Side-chain replacements in a nanobody directed at a Cuscuta epithymum glutaredoxin domain-containing protein

Target sequence: MAEMVNDLANEHPVVLFRKDEECCQCESIISLVQGNYGASLQIYNLDEQEEGDAMKEHLQSLGQLPAVYMGGNHLGSTEELLSMSITGTLKPTLLQVGAIFL

Starting nanobody sequence: QVQLQESGGGLVQAGGSLRLSCAASGSISSALLITWYRQAPGKQREWVATMFRSGNVLYASSVEGRFTLSRDNAKNTVYLQMNSLKPEDTAVYYCNLVRDLREYWGQGTQVTVSS

The predicted pose of the binder on its target:
């Protein structure tokens, strides 16, 4: 199951895995990535995925949902993205993984 | 309040290696972000690498494949292994820790790479 999650995460510069659209915590992630920087953000609603329960179990073994991947690497969740915005590391990271360009 | 102290800098020939250490006065196991920056004279501070709570690391393209960020939670110490050093890597290297949305900085350690 890790391979399936990693395959999906590697197809886009920034990927968000969430249970469903009612994810309140996801609004911060979406606002920081799409809203502030216009970055492409691929969102997967695990309740809509064929192997969604197994992917959910795998992601929860790594950390919390919602789960954020950048450049194919699991970064964490809302706290990590917020901290990156506050410290000024979010923009360079988005540039490095190709989610935005100048 | 966490204090950070970098060490391990020095003079090295191009192609050589150095291992930087960043000792923390408190626990790093709960750190949200661990970052190395560097600053050359007359230039803006440059992001080098960030380790996330997950253990995954993202590197600036200029150092990817040559630098490795790691940590030892038992020693409250962060490491930056720098291989295949180039004169362009000459800078003061700063360790940065984010814990509980608070940012902590070290004083920096000088790395000089001679040609």
């Amino acid at each position: 199951m890790a391979e399936m999650v990693n395959d999906l995460a590697n197809e886009h510069p920034v990927v968000l895995f969430r249970k469903d659209e009612e994810c309140c915590q996801c609004e911060s992630i979406i606002s920081l990535v799409q809203g502030n920087y216009g970055a492409s953000l691929q969102i997967y609603n695990l309740d809509e995925q064929e192997e969604g329960d197994a992917m959910k179990e795998h992601l929860q073994s790594l950390g919390q949902l919602p789960a954020v991947y950048m450049g194919g690497n699991h970064l964490g969740s809302t706290e990590e993205l917020l901290s990156m915005s506050i410290t000024g590391t979010l923009k360079p990271t988005l540039l490095q993984v190709g989610a935005i360009f100048l | 309040q966490v204090q950070l102290q970098e060490s391990g800098g020095g003079l090295v020939q191009a192609g050589g290696s150095l291992r930087l250490s960043c000792a923390a006065s408190g626990s790093i196991s709960s750190a949200l972000l661990i970052t190395w920056y560097r600053q050359a004279p007359g230039k803006q501070r440059e992001w080098v690498a960030t380790m996330f709570r997950s253990g995954n690391v993202l590197y600036a393209s200029s150092v990817e494949g040559r630098f490795t960020l790691s940590r030892d939670n038992a020693k409250n110490t962060v490491y930056l292994q720098m291989n295949s050093l180039k004169p362009e890597d000459t800078a003061v290297y700063y360790c940065n820790l984010v814990r509980d949305l608070r940012e902590y900085w070290g004083q920096g350690t000088q790395v000089t790479v001679s040609s």

The site on the glutaredoxin domain-containing protein combined a strand (Asn73, His74, Leu75) with a helical surface bearing the acidic pair Glu79 and Glu80. The binder's CDR2 met both the strand and this pair, while CDR1 lay against the pair, Ser83 and Met84. CDR3 reached target Thr87, and the framework covered target Thr89, Pro92 and Gln96. Residues are numbered sequentially, not by an antibody scheme. All structures and binding outcomes were computed rather than measured.

1. In this model, Asn56→His appeared to leave the binder worse at binding the target. In CDR2, Asn56 had rested against target Asn73 and hydrogen-bonded to the His74 backbone. The bulkier ring may have fitted poorly beside the strand, but the variant could not be placed reliably. The starting design remained the current lead.

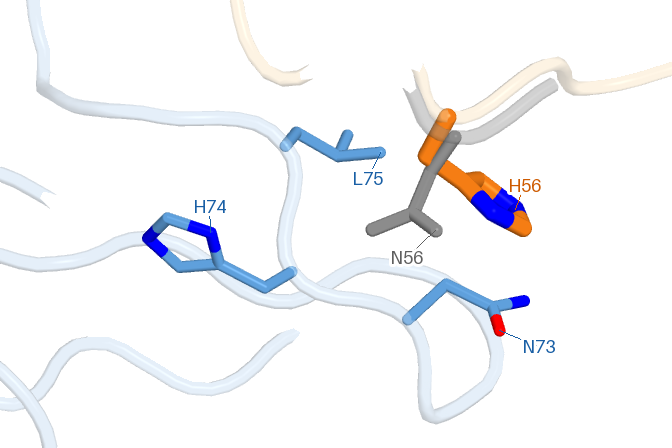
Asn56→His, with the old side chain in gray, the new one in orange, and target Asn73, His74 and Leu75 in blue. Throughout, dashed lines are the polar contacts of just the one model drawn; the discussion ignores those that don't recur across predictions.

2. The Leu32→Tyr/Leu33→Phe variant was predicted to bind worse. In CDR1, Leu32 had contacted target Glu79 and Glu80, and Leu33 had contacted Ser83 and Met84. Aromatic rings may have crowded the helix, although no dependable binding geometry emerged to show this. Neither replacement was kept.

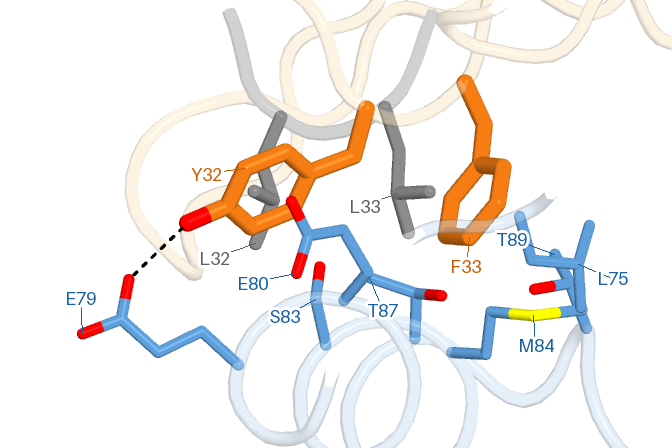
Leu32→Tyr/Leu33→Phe, with target Glu79, Glu80, Ser83 and Met84.

3. Asn56→Thr/Glu103→Gln pushed predicted binding sharply upward, and the variant became the current lead. Thr56 preserved the strand contacts. In CDR3, Gln103 still touched target Thr87 and added packing and a hydrogen bond to Ile86, the latter at its backbone, while binder Leu32 lost target Glu80. An amide can donate a hydrogen bond where a carboxylate cannot, a plausible source of the gain, though neither replacement was tested alone.

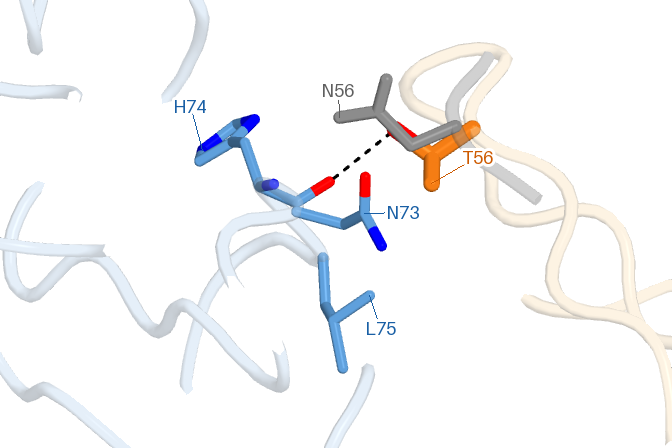
Asn56→Thr, with target Asn73, His74 and Leu75.

4. As modelled, Leu58→Phe/Tyr59→Ser/Val98→Trp left the binder far worse at binding and was discarded. Leu58 had lain against target Asn73 and Leu75, the Tyr59 backbone had bonded to Gln96, and Val98 in CDR3 had touched Ser83. The variant's placement was uncertain, leaving the cause unresolved.

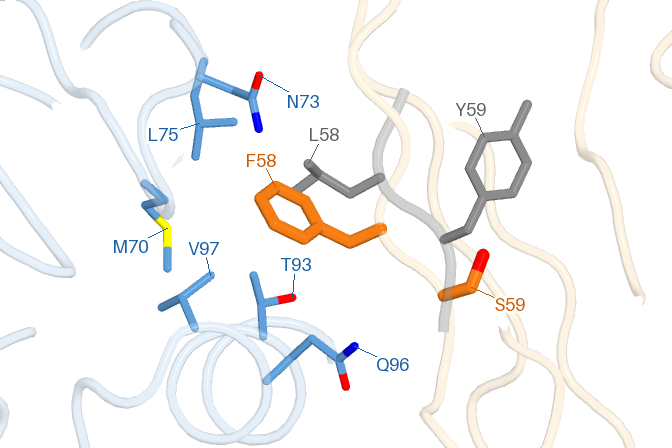
Leu58→Phe/Tyr59→Ser, with target Asn73, Leu75 and Gln96.

5. For the Arg53→Ser variant, computed binding was far weaker. Salt bridges from this CDR2 position to target Glu79 and Glu80 gave way to a hydrogen bond with Glu80. New packing elsewhere, on target Leu75 and Thr93, apparently could not offset the lost charge pairing. Arg53 was retained.

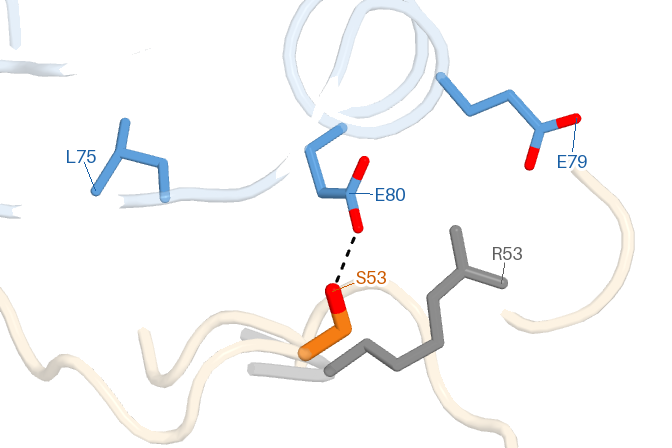
Arg53→Ser, with target Leu75, Glu79 and Glu80.

6. Ser54→Asn/Leu58→Ile/Tyr59→Arg raised predicted binding greatly, and these CDR2 replacements entered the current lead. Asn54 kept the hydrogen bond to the target His74 backbone, and Arg59 kept the bond from its own backbone to Gln96. Ile58 packed against target Thr93 instead of Asn73 and Leu75, and binder Leu33 gained target Glu80. These modest shifts did not readily explain so large a gain.

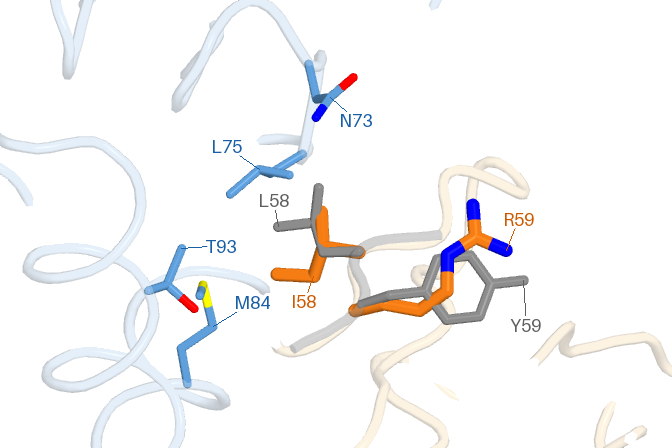
Leu58→Ile/Tyr59→Arg, with target Asn73, Leu75 and Thr93.

7. In this model, Arg53→Tyr appeared to weaken binding severely and was dropped. The salt bridges to target Glu79 and Glu80 vanished, and tyrosine only grazed Glu80. Small and large neutral residues had now both fared poorly, suggesting that positive charge mattered more than bulk.

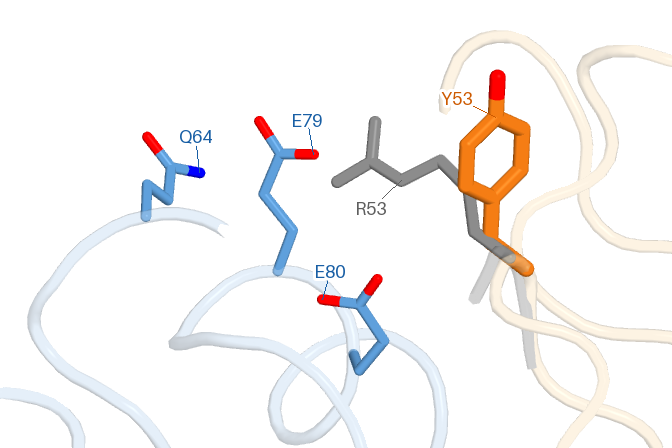
Arg53→Tyr, with target Gln64, Glu79 and Glu80.

8. The Ile58→Leu/Leu101→Tyr variant was expected to bind far worse. Leu58 returned from target Thr93 to Asn73 and Leu75. In CDR3, Leu101 had only brushed target Glu79, Ser83 and Ile86, whereas Tyr101 hydrogen-bonded to Glu79. However, binder Gln103 lost its bond to the target Ile86 backbone, perhaps because the ring displaced the loop. The current lead was unchanged.

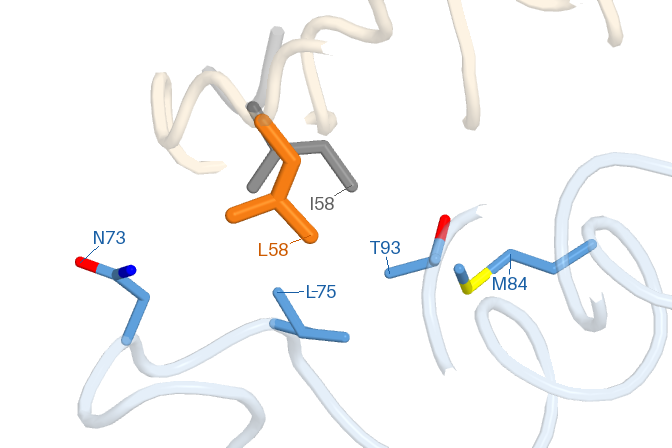
Ile58→Leu, with target Asn73, Leu75 and Thr93.

9. Thr50→Ile moved computed binding upward and joined the current lead. In CDR2, Thr50 had scarcely reached target Thr89, whereas isoleucine packed against it, and framework Trp47 gained contact with target Thr93. The larger, nonpolar side chain probably filled a loosely packed space.

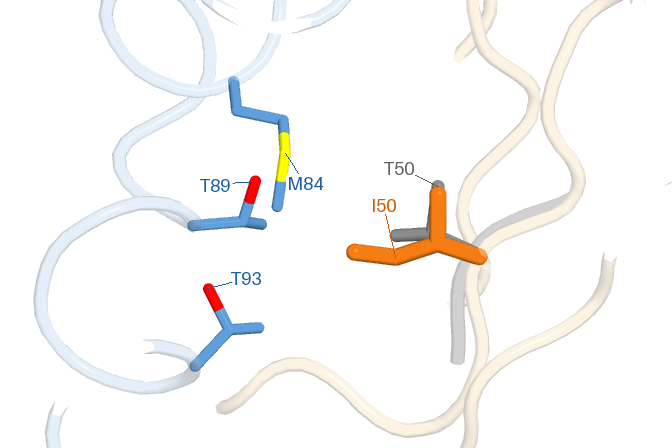
Thr50→Ile, with target Met84, Thr89 and Thr93.

10. As modelled, Phe52→Leu left the binder worse at binding. In the current lead, this CDR2 ring contacted target Leu75, Glu80 and Met84. Leucine kept Leu75 and Glu80 but lost Met84, suggesting that the ring's reach was needed to cover the hydrophobic patch. Phe52 stayed.

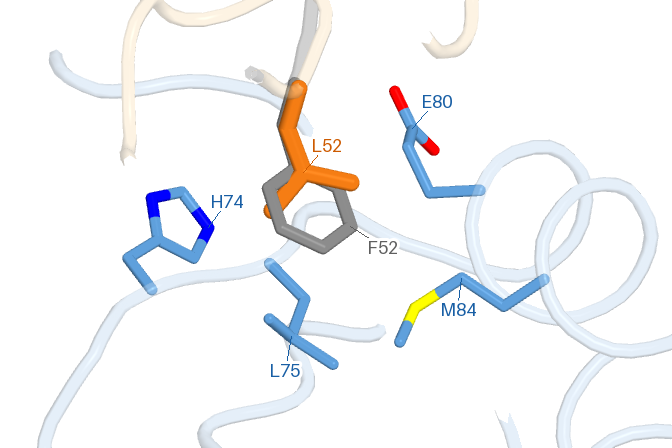
Phe52→Leu, with target Leu75, Glu80 and Met84.

11. For the Ile58→Leu/Arg59→Tyr variant, predicted binding was about the same, and the current lead stood. Position 58 exchanged target Thr93 for Leu75 while keeping Asn73, which Ile58 by then also touched. The bond from the position 59 backbone to target Gln96 persisted. This tolerated reversal pointed indirectly to Asn54 for the gain in trial 6 and Tyr101 for the loss in trial 8, although the sequence backgrounds differed.

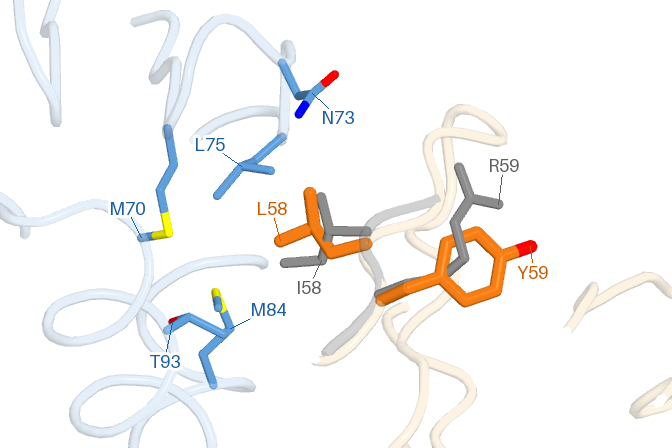
Ile58→Leu/Arg59→Tyr, with target Asn73, Leu75 and Thr93.

12. Leu33→Val shifted modelled binding in no clear direction and was not adopted. The shorter side chain kept target Ser83 but lost Met84, a contact that seemed dispensable from this position.

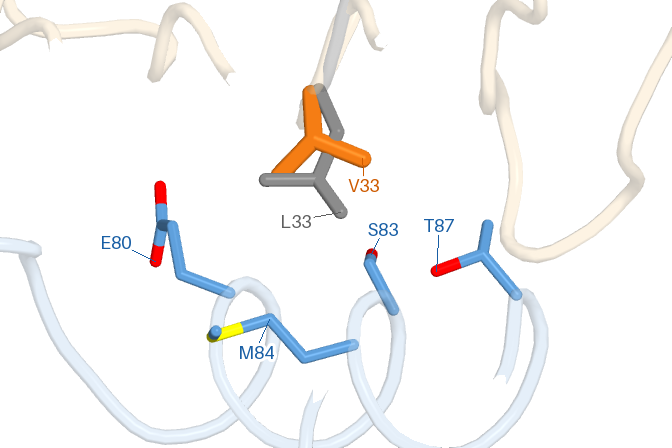
Leu33→Val, with target Ser83 and Met84.

13. In this model, Phe52→Ile/Arg53→Asp appeared to leave the binder far worse at binding and was discarded. Ile52 lost target Met84, as leucine had. Asp53 gave up the salt bridges and placed a negative charge beside target Glu80, probably adding repulsion to the lost attraction.

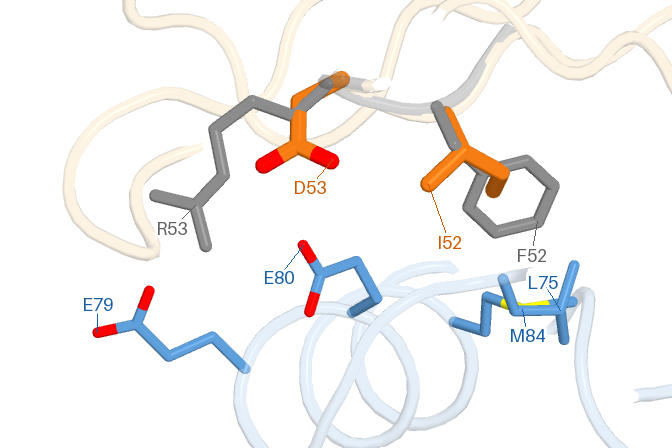
Phe52→Ile/Arg53→Asp, with target Leu75, Glu79, Glu80 and Met84.

14. The Phe52→Tyr/Thr56→Gly/Ile58→Val variant was predicted to bind far worse and was not kept. It added a hydroxyl to the ring that had covered target Leu75 and Met84, removed the side chain beside His74, and shortened the one touching Asn73 and Thr93. No trustworthy complex emerged to distinguish these effects.

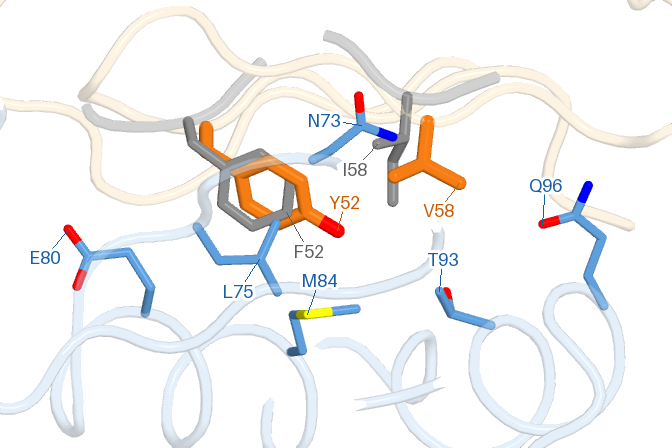
Phe52→Tyr/Ile58→Val, with target Asn73, Leu75, Met84 and Thr93.

15. Thr56→His/Ile58→Tyr drove computed binding steeply downward and was rejected. His56 touched target Asn73 but lacked threonine's hydrogen bond to the His74 backbone. Tyr58 left target Asn73 and Thr93 for Met70 and Leu75, bonding to the Met70 backbone. Together with trials 1 and 4, this suggested that rings were poorly accommodated along the strand.

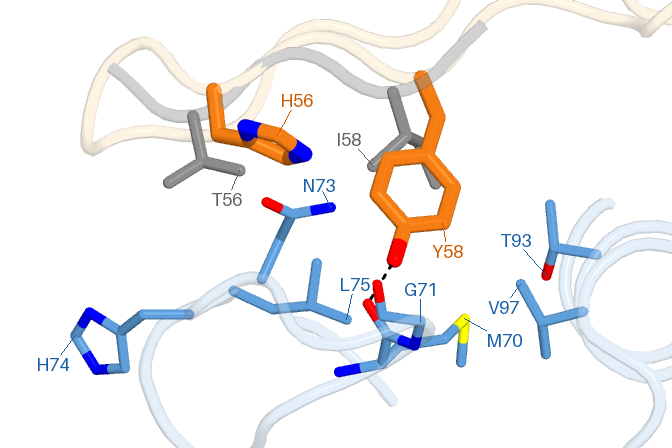
Thr56→His/Ile58→Tyr, with target Met70, Asn73, His74 and Leu75.

16. As modelled, Ser29→Ala left binding essentially no better or worse. Neither residue at this CDR1 position made persistent contact with the target, which probably explained the result. Ser29 was retained.

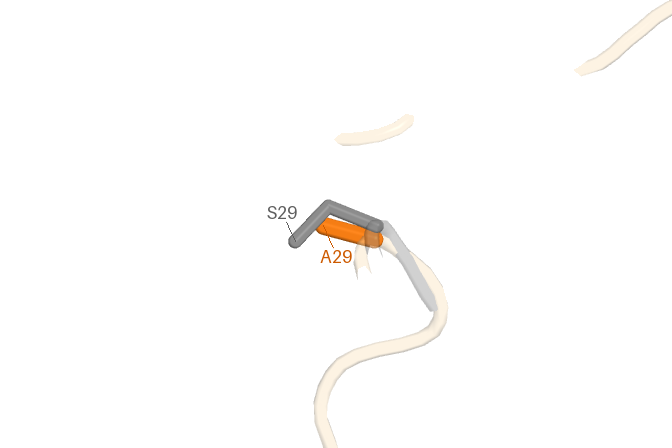
Ser29→Ala, with no target residue near enough to be drawn.

The best design was that of trial 9, carrying Thr50→Ile/Ser54→Asn/Asn56→Thr/Leu58→Ile/Tyr59→Arg/Glu103→Gln. Its interface was confidently modelled, and it was predicted to bind far better than the starting design.

Final nanobody sequence: QVQLQESGGGLVQAGGSLRLSCAASGSISSALLITWYRQAPGKQREWVAIMFRNGTVIRASSVEGRFTLSRDNAKNTVYLQMNSLKPEDTAVYYCNLVRDLRQYWGQGTQVTVSS

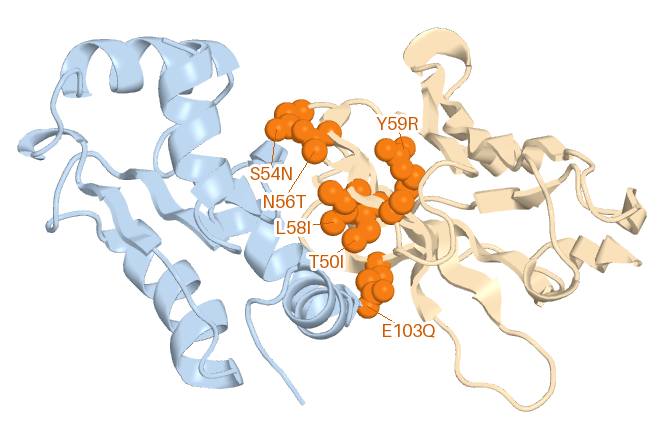
The final complex, with the target in pale blue, the binder in pale orange and side chains differing from the start as orange spheres.

Overall, the predictions favored a binder with positively charged Arg53 facing target Glu79 and Glu80, aromatic Phe52 spanning Leu75 and Met84, and nonpolar Ile50 against Thr89, alongside the unvaried framework residues Tyr37 and Trp47. They also favored neutral polar residues that bonded to the target backbone: Asn54 and Thr56 at His74, and Gln103 at Ile86, although each arrived with other replacements. Binder position 58 suited isoleucine or leucine, and positions 29, 33 and 59 allowed some variation. Changes to avoid, on these predictions, were a neutral or acidic residue at 53, an aliphatic residue at 52 and histidine at 56. Aromatic residues at 32, 33, 58, 98 and 101 were also disfavored, but were tested only in combinations.